# Minibinder mutations against a Pseudovibrio DUF2147 protein

The surface covered by this 66-residue minibinder is a patch of strands and loops on a DUF2147 domain-containing protein from Pseudovibrio. All structures and outcomes here are computed, and none has been checked by experiment.

Target sequence: MAAATAVCLLSPSLSASQIEGSWLTGDGAIVQIRPCSDGLCGKLVDFPPPAGEVKEKITDRYNEDKSKRNRKVLGINVLWNMAPVDDTTWAGMVYDPKRGLSAKATLELQKNGKLTLTGCKKVVVDICMSEDWVRSASR

Starting binder: GKRYSMPFPSDDPEFDIYVFEEFEKLLKKLIEKGYSDDEILKYIKEFAKAMVEEAKKRGIKVLNPN

Here is the predicted structure of the unmutated complex.
Amino acid sequence: MAAATAVCLLSPSLSASQIEGSWLTGDGAIVQIRPCSDGLCGKLVDFPPPAGEVKEKITDRYNEDKSKRNRKVLGINVLWNMAPVDDTTWAGMVYDPKRGLSAKATLELQKNGKLTLTGCKKVVVDICMSEDWVRSASR
Amino acid sequence: GKRYSMPFPSDDPEFDIYVFEEFEKLLKKLIEKGYSDDEILKYIKEFAKAMVEEAKKRGIKVLNPN
């Protein structure tokens, strides 16, 4: 006669929680990764402005969509639709407001705790650029 | 599909767009001619050197990724 013990594990996959938080980019910006309606999103919460400019007043002026050019860059999503591919990799989209370019993105959490972003744009072939992000103590 | 990395970012976003467009033109030409991946990588190294010299001529700083 065996008594069944049901222990409900309420925790979802650990992969999403592993990369939530604030990250310092290669350009000195801070991106905050959080759940959003379509997976994970990354919000641009800080960056070093160009010389002589005020961070809070910089607009999304290089955006290909002219209707978005008047919005402030601070606070926009620069990552979206990030969905897990495996335990340490997410795939979605990235936007670079300094260049006005969007690309397909992967984020890979390395064993040393760094997060590698690779952005690829397809023309004839995929042309890619990668950079490592480090976790930030920033809120 | 084949993928190739940009040789470098710079401190000038407009120059980065220029390099991207020139890189695309190079890759398109080499692929049309049927070059192997090893041959293409050799041309990419030469392209990267040329773009470093162009950046220097324009007073633009080439950045290294982490």
């Amino acid at each position: 006669m065996a008594a069944a013990t049901a222990v409900c594990l309420l925790s979802p996959s650990l992969s999403a929680s592993q990369i939530e938080g604030s990250w310092l980019t290669g350009d000195g910006a801070i991106v905050q990764i959080r759940p959003c309606s379509d997976g994970l999103c990354g919000k641009l919460v800080d960056f070093p402005p160009p010389a002589g400019e005020v961070k809070e007043k910089i607009t999304d002026r290089y955006n290909e969509d002219k209707s978005k050019r008047n919005r402030k860059v601070l606070g926009i999503n620069v990552l979206w639709n990030m969905a897990p591919v495996d335990d340490t990799t997410w795939a979605g989209m990235v936007y670079d407001p300094k260049r006005g370019l969007s690309a397909k993105a992967t984020l890979e959490l390395q064993k040393n705790g760094k997060l590698t972003l690779t952005g690829c744009k397809k023309v004839v072939v995929d042309i890619c650029m990668s950079e490592d992000w480090v976790r930030s103590a920033s809120r | 599909g084949k993928r190739y990395s940009m040789p470098f970012p710079s401190d000038d976003p407009e120059f980065d767009i220029y390099v991207f467009e020139e890189f695309e033109k190079l890759l398109k030409k080499l692929i049309e001619k049927g070059y192997s991946d090893d041959e293409i990588l050799k041309y990419i190294k030469e392209f990267a050197k040329a773009m470093v010299e162009e950046a220097k001529k324009r007073g633009i700083k080439v950045l290294n990724p982490n």

On the target, the strands contribute L101, C120, K121 and D126 through M129, and the loops contribute Y62, K98, R99 and V123 through V125. Every mutation is in the binder. Each mutant is built on the incumbent, the best design so far, and compared with it. The first incumbent is the starting binder, which cannot be placed reliably on the target.

## I17L

I17, in the binder's first helix, has no assignable contacts yet. Mutant I17L has diminished predicted binding and is dropped. Leucine moves the side chain's branch point outward, but the placement stays uncertain, so contacts offer no explanation.

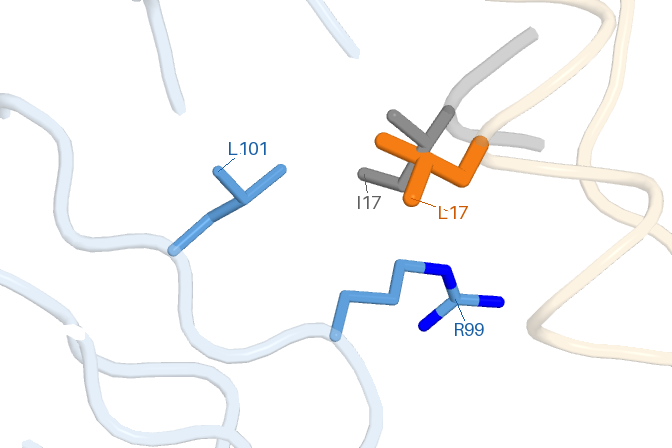
I17L near target R99 and L101, with the old side chain in gray, the new one in orange and target residues in blue. Only one of the repeated predictions is pictured each time, with dashes for its possible hydrogen bonds; the description keeps to bonds found in a majority of the models.

## K2D and Y4D

K2 lies in the binder's opening loop and Y4 in its first strand, neither with known partners. Against the incumbent, the double aspartate mutant is predicted to be weaker. It also lacks a dependable pose. Aspartate generally suits strands poorly, which may contribute.

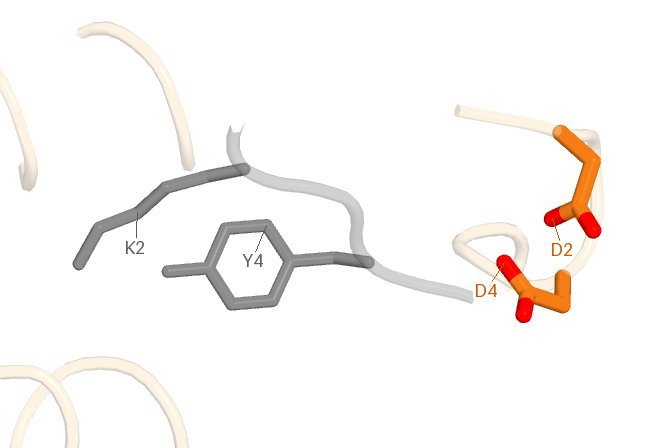
K2D and Y4D, with the old binder laid onto the new pose and no target residue close enough to draw.

## K2L and L27F

These mutations make the opening loop more hydrophobic and enlarge a first-helix side chain, again at positions without established contacts. With K2L and L27F, the modelled hold on the target loosens. The added nonpolar bulk does not settle the binder's position, and the starting design stays.

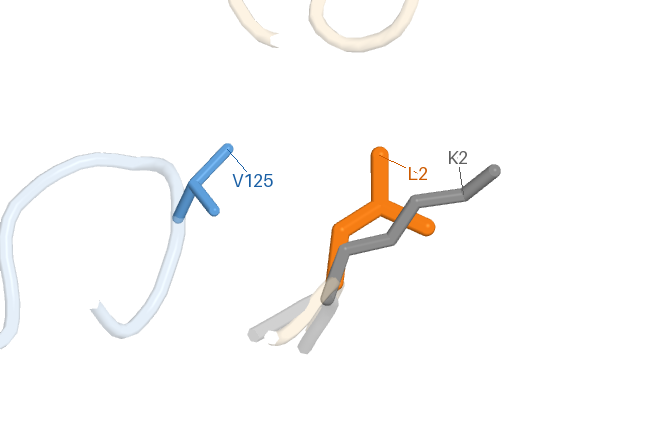
K2L beside target V125.

## P9I and E14Q

P9 sits in the loop before the first helix and E14 early in that helix, both without defined partners. In mutant P9I/E14Q, predicted binding is enhanced, and it becomes the incumbent.

The binder now has a credible pose. I9 rests against target M129, while Q14 grazes target Y62 and K98. Isoleucine plausibly gives the methionine a better nonpolar partner, and glutamine removes a charge at the interface's edge, but their contributions cannot be separated.

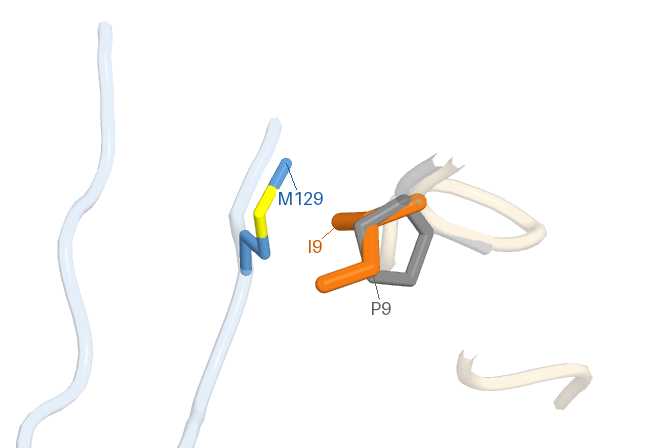
P9I beside target M129.

## R3K and I17E

Binder R3 lies against target D126 and C128 and forms a salt bridge with D126. I17 contacts target R99 and L101. Relative to the incumbent, R3K/I17E is predicted to be much weaker, and the pose becomes unreliable. Lysine keeps the charge but loses arginine's broad guanidinium group. Glutamate might pair with R99, yet it puts charge against a leucine. Either could be responsible.

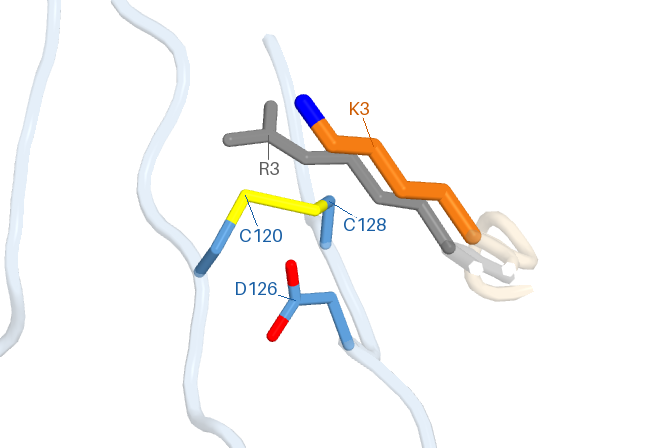
R3K with target C120, D126 and C128.

## I17T and L27Y

Both positions offer nonpolar surface from the first helix, I17 to target R99 and L101, and L27 to target I127. With I17T and L27Y, the computed grip loosens. No clear placement remains. Each replacement brings a hydroxyl toward a hydrophobic partner, a likely cost alongside the changes in size.

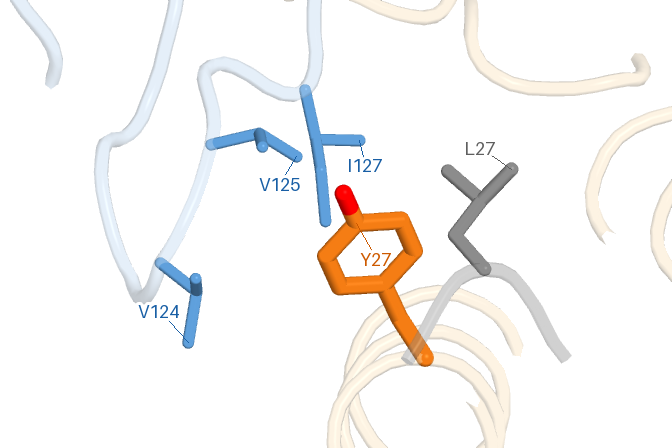
L27Y with target V124, V125 and I127.

## R3I and M6S

R3 supplies the salt bridge to target D126. Binder M6, just past the strand, touches target I127 and M129 and makes a backbone hydrogen bond with C128. Mutant R3I/M6S shows sharply diminished predicted binding and cannot be positioned with confidence. Isoleucine cannot form the salt bridge, and serine is probably too small and polar to replace methionine.

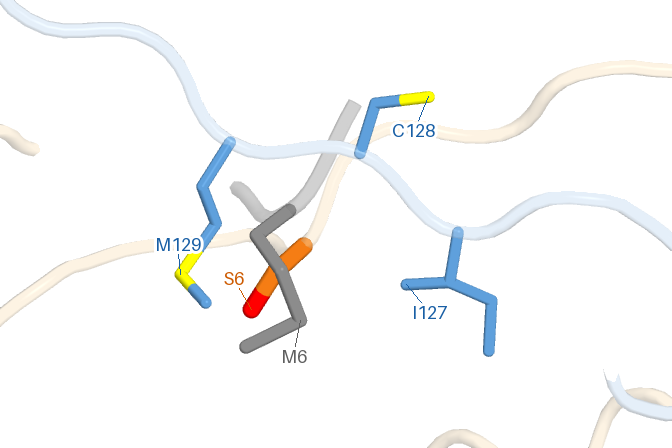
M6S with target I127, C128 and M129.

## Y4E

Binder Y4 leans on target V125, and its backbone hydrogen-bonds to D126 and C128, pairing the binder's strand with the target's. Compared with the incumbent, Y4E is expected to be far weaker. This mutation alone erases the defined pose. Glutamate has the same backbone groups, so the likely problem is an acid replacing an aromatic ring beside a valine and near an aspartate.

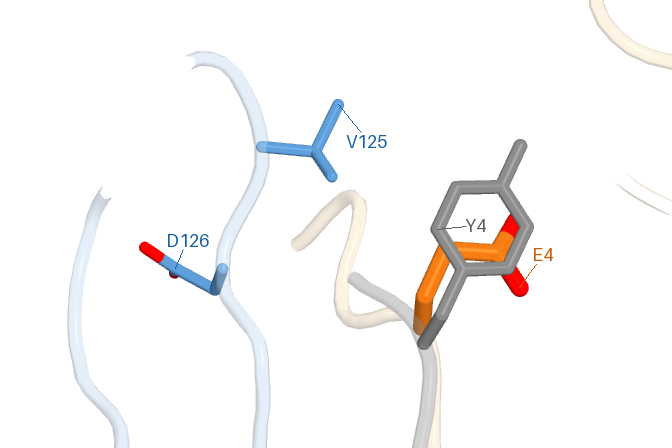
Y4E beside target V125 and D126.

## Q14P and D16E

Early in the first helix, Q14 brushes target Y62 and K98, and D16 forms a salt bridge with target R99. With Q14P and D16E, the predicted hold loosens greatly, leaving the placement uncertain. Proline may distort the start of the helix, while the longer glutamate may misalign the salt bridge despite keeping its charge.

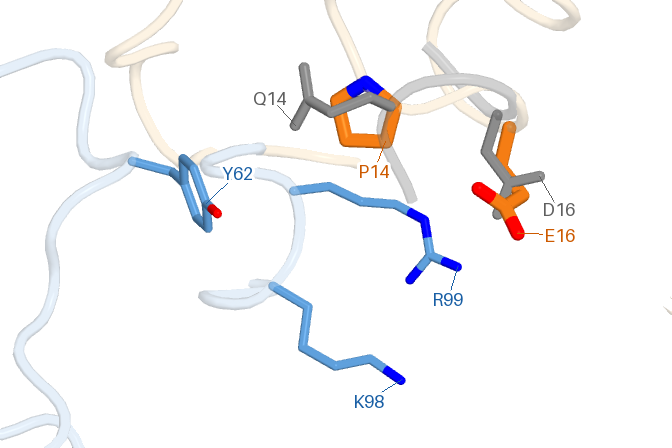
Q14P and D16E laid onto the earlier design's pose, with target Y62, K98 and R99.

## I31V and E32K

Late in the first helix, I31 contacts target V124 and V125, while E32 has no lasting partner. Mutant I31V/E32K has enhanced predicted binding and takes over as incumbent.

V31 keeps the V124 contact, binder L27 now reaches V125, and K32 remains unengaged. The smaller valine may let the helix settle against the target's valine-rich loop, although the charge reversal could also contribute.

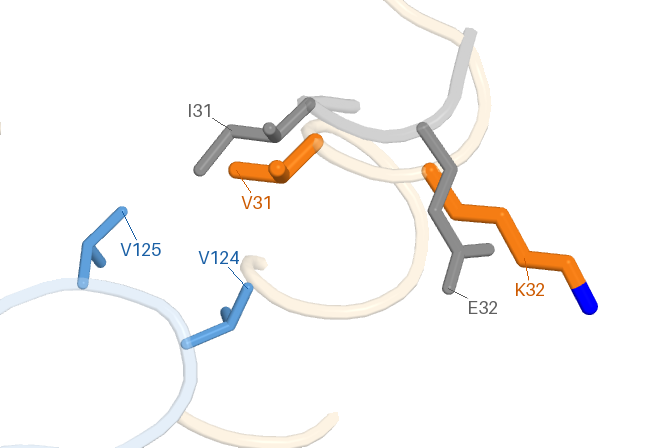
I31V beside target V124 and V125.

## K2R

Binder K2 makes a backbone hydrogen bond with target D126. Against the incumbent, K2R is computed to be far weaker, and the model no longer fixes the binder in place. Arginine retains both the charge and the backbone groups, so the contacts do not explain a loss this large.

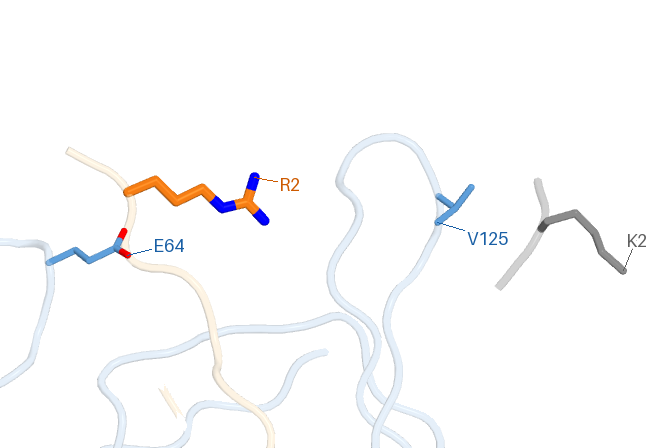
K2R laid onto the earlier design's pose, with target E64 and V125.

## E24A

E24, midway along the first helix, lies against target V123. With E24A, the predicted hold tightens greatly, and this mutant becomes the incumbent.

Alanine keeps the V123 contact, and binder Q14 gains a hydrogen bond to the backbone of target K98. A small, helix-favoring residue probably fits against valine better than a long, charged one, allowing the helix to seat more favorably along its length.

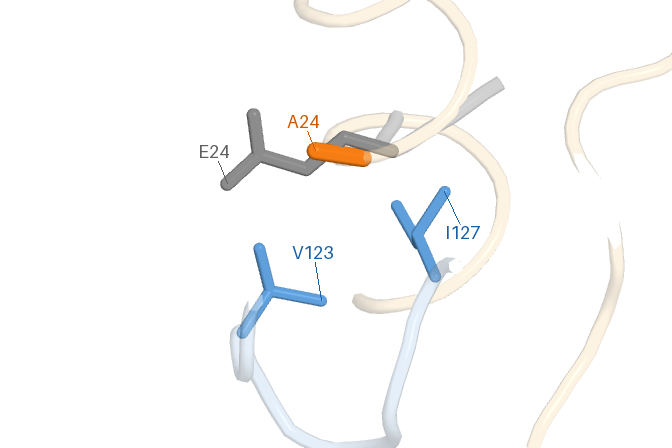
E24A with target V123 and I127.

## M6Q

M6 now touches target I127 and retains its backbone bond to C128. In mutant M6Q, predicted binding is diminished. Glutamine keeps the backbone bond but contacts target M129 instead of I127. Since the two side chains are similar in length, methionine's nonpolar character seems to matter, consistent with the earlier serine mutant.

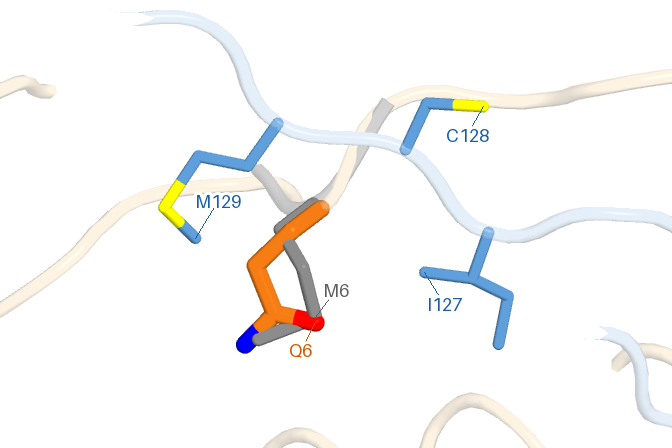
M6Q with target I127, C128 and M129.

## K2R and P65V

In this incumbent, K2 rests on target V125 as well as bonding to the D126 backbone. P65, in the binder's tail, has no persistent contact. K2R/P65V is predicted to be weaker than the incumbent. R2 preserves both interactions, and V65 adds none. The pose survives arginine this time, but the contacts leave the decline unexplained.

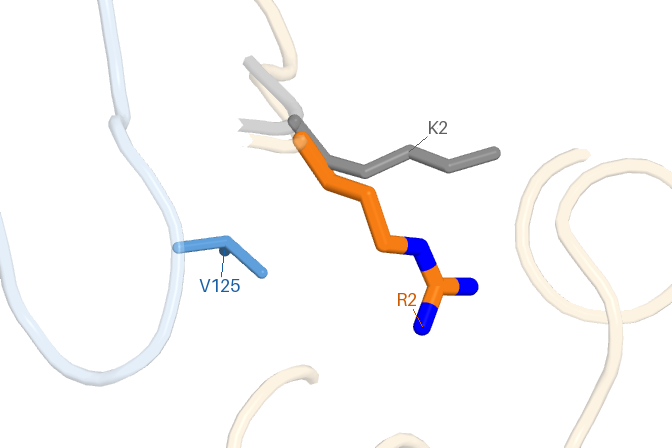
K2R beside target V125.

## Y4L and Q14R

Y4 covers target V125 and pairs with the target strand. Q14 lies against target Y62 and hydrogen-bonds to the K98 backbone. With Y4L and Q14R, the modelled hold loosens drastically, and no trustworthy pose remains. Leucine may be an inadequate substitute for the ring, and arginine may be repelled by target K98 and R99.

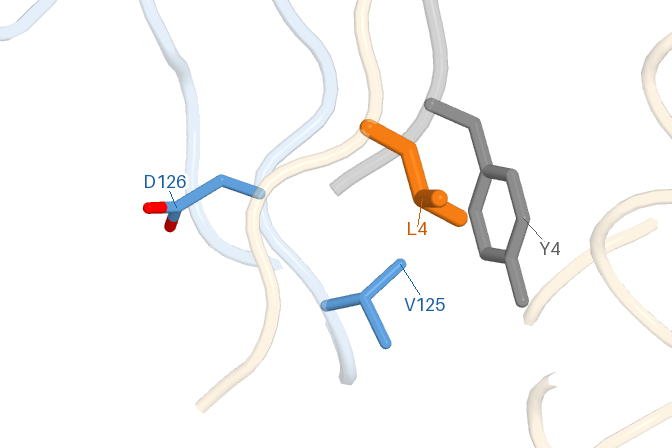
Y4L beside target V125 and D126.

## I17A and A24R

I17 spans target R99 and L101, and A24 meets target V123. Mutant I17A/A24R has greatly diminished predicted binding.

A17 loses L101 and only skims R99. Binder F20 picks up L101, and R24 still touches V123. The likely costs are lost packing at position 17 and the return of a long, charged side chain at 24, in unknown proportions.

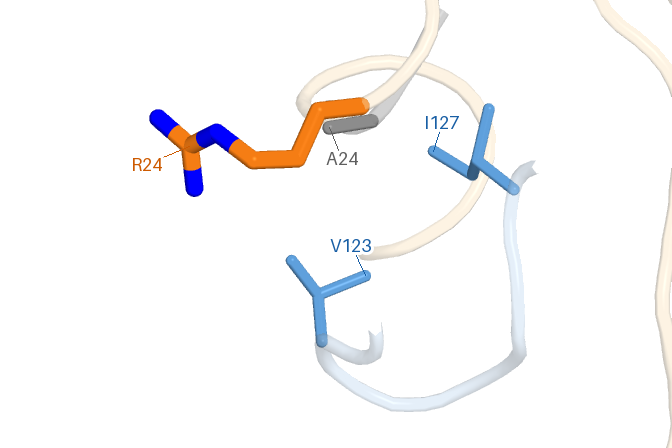
A24R with target V123 and I127.

## K42E

K42, in the binder's second helix, has no regular contact with the target. Relative to the incumbent, K42E is predicted to be weaker. Glutamate makes no lasting contact either, so any effect is presumably indirect, perhaps through the binder's own fold.

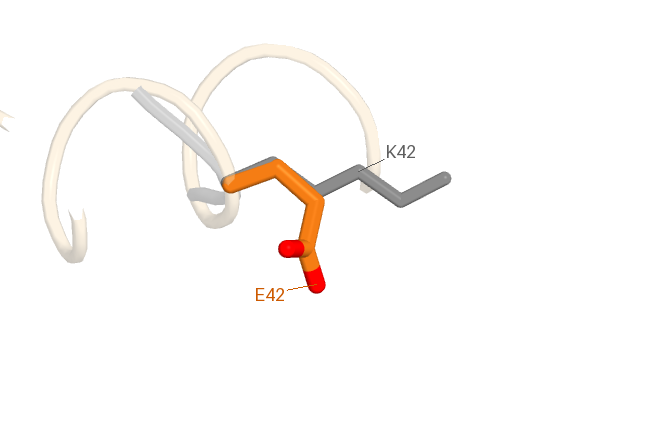
K42E, with no target residue close enough to draw.

## I17L and K42E

I17 touches target R99 and L101, while K42 is outside the interface. With I17L and K42E, the computed hold loosens greatly. L17 keeps L101 but loses R99, and E42 remains unengaged. The drop exceeds that for K42E alone, suggesting that isoleucine's shape matters beyond its hydrophobicity.

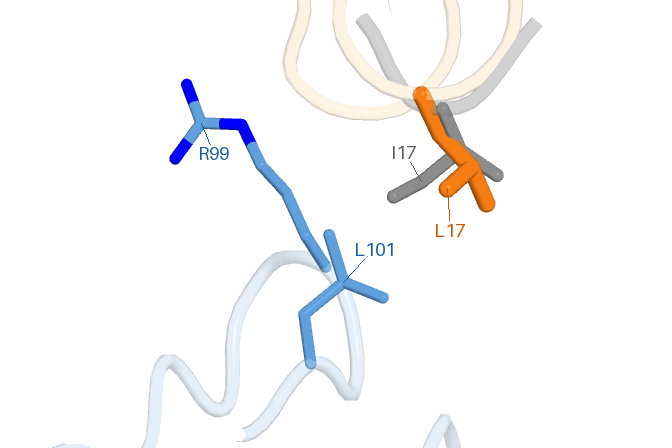
I17L with target R99 and L101.

## A50E and K56E

A50 and K56 lie in the second helix, neither in sustained contact with the target. In mutant A50E/K56E, predicted binding is roughly preserved, and the incumbent stays. Neither glutamate engages the target. Their tolerance suggests that the K42E penalty is specific to that position and not simply a matter of net charge.

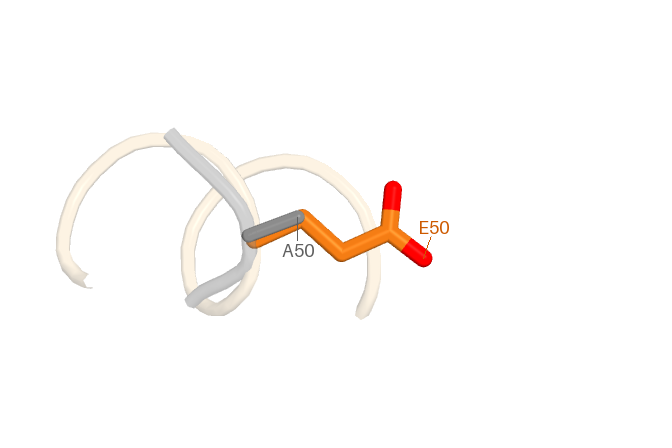
A50E, with no target residue close enough to draw.

## The final design

The best design carries P9I, E14Q, E24A, I31V and E32K. Its predicted binding is far better than that of the starting binder, and its interface is modelled with confidence.

Final binder: GKRYSMPFISDDPQFDIYVFEEFAKLLKKLVKKGYSDDEILKYIKEFAKAMVEEAKKRGIKVLNPN

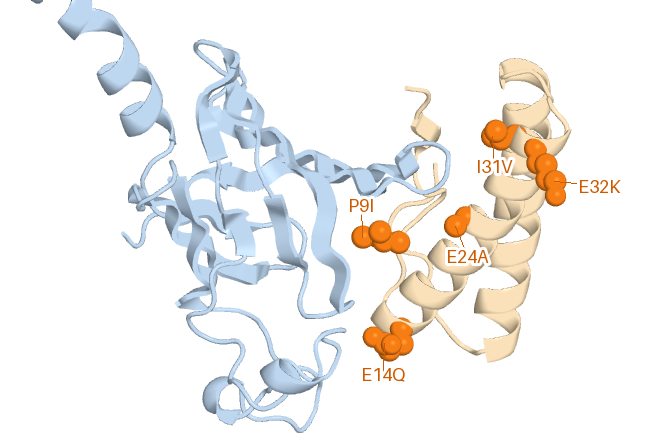
The final complex, with the target in pale blue, the binder in pale orange and side chains that differ from the start as orange spheres.

## What this target wants from a binder

The predictions favor a short strand whose backbone pairs with target D126 and C128, supported by binder K2, R3 and an aromatic Y4 over target V125. The following loop does best with nonpolar side chains, M6 against target I127 and I9 against M129.

Along the first helix, the favored arrangement starts with a neutral Q14 that hydrogen-bonds to the target K98 backbone, D16 paired with target R99, and a branched I17 across R99 and L101. Binder F20, F23 and L27 then gather around target I127, while the small A24 and V31 meet target V123 and V124.

The models disfavor charged or polar side chains facing these hydrophobic residues, particularly at binder positions 4, 6 and 24. They also argue against assuming that conservative swaps such as K2R or I17L are harmless. Away from the interface, glutamates at binder positions 50 and 56 appear tolerated, while position 42 does better as lysine.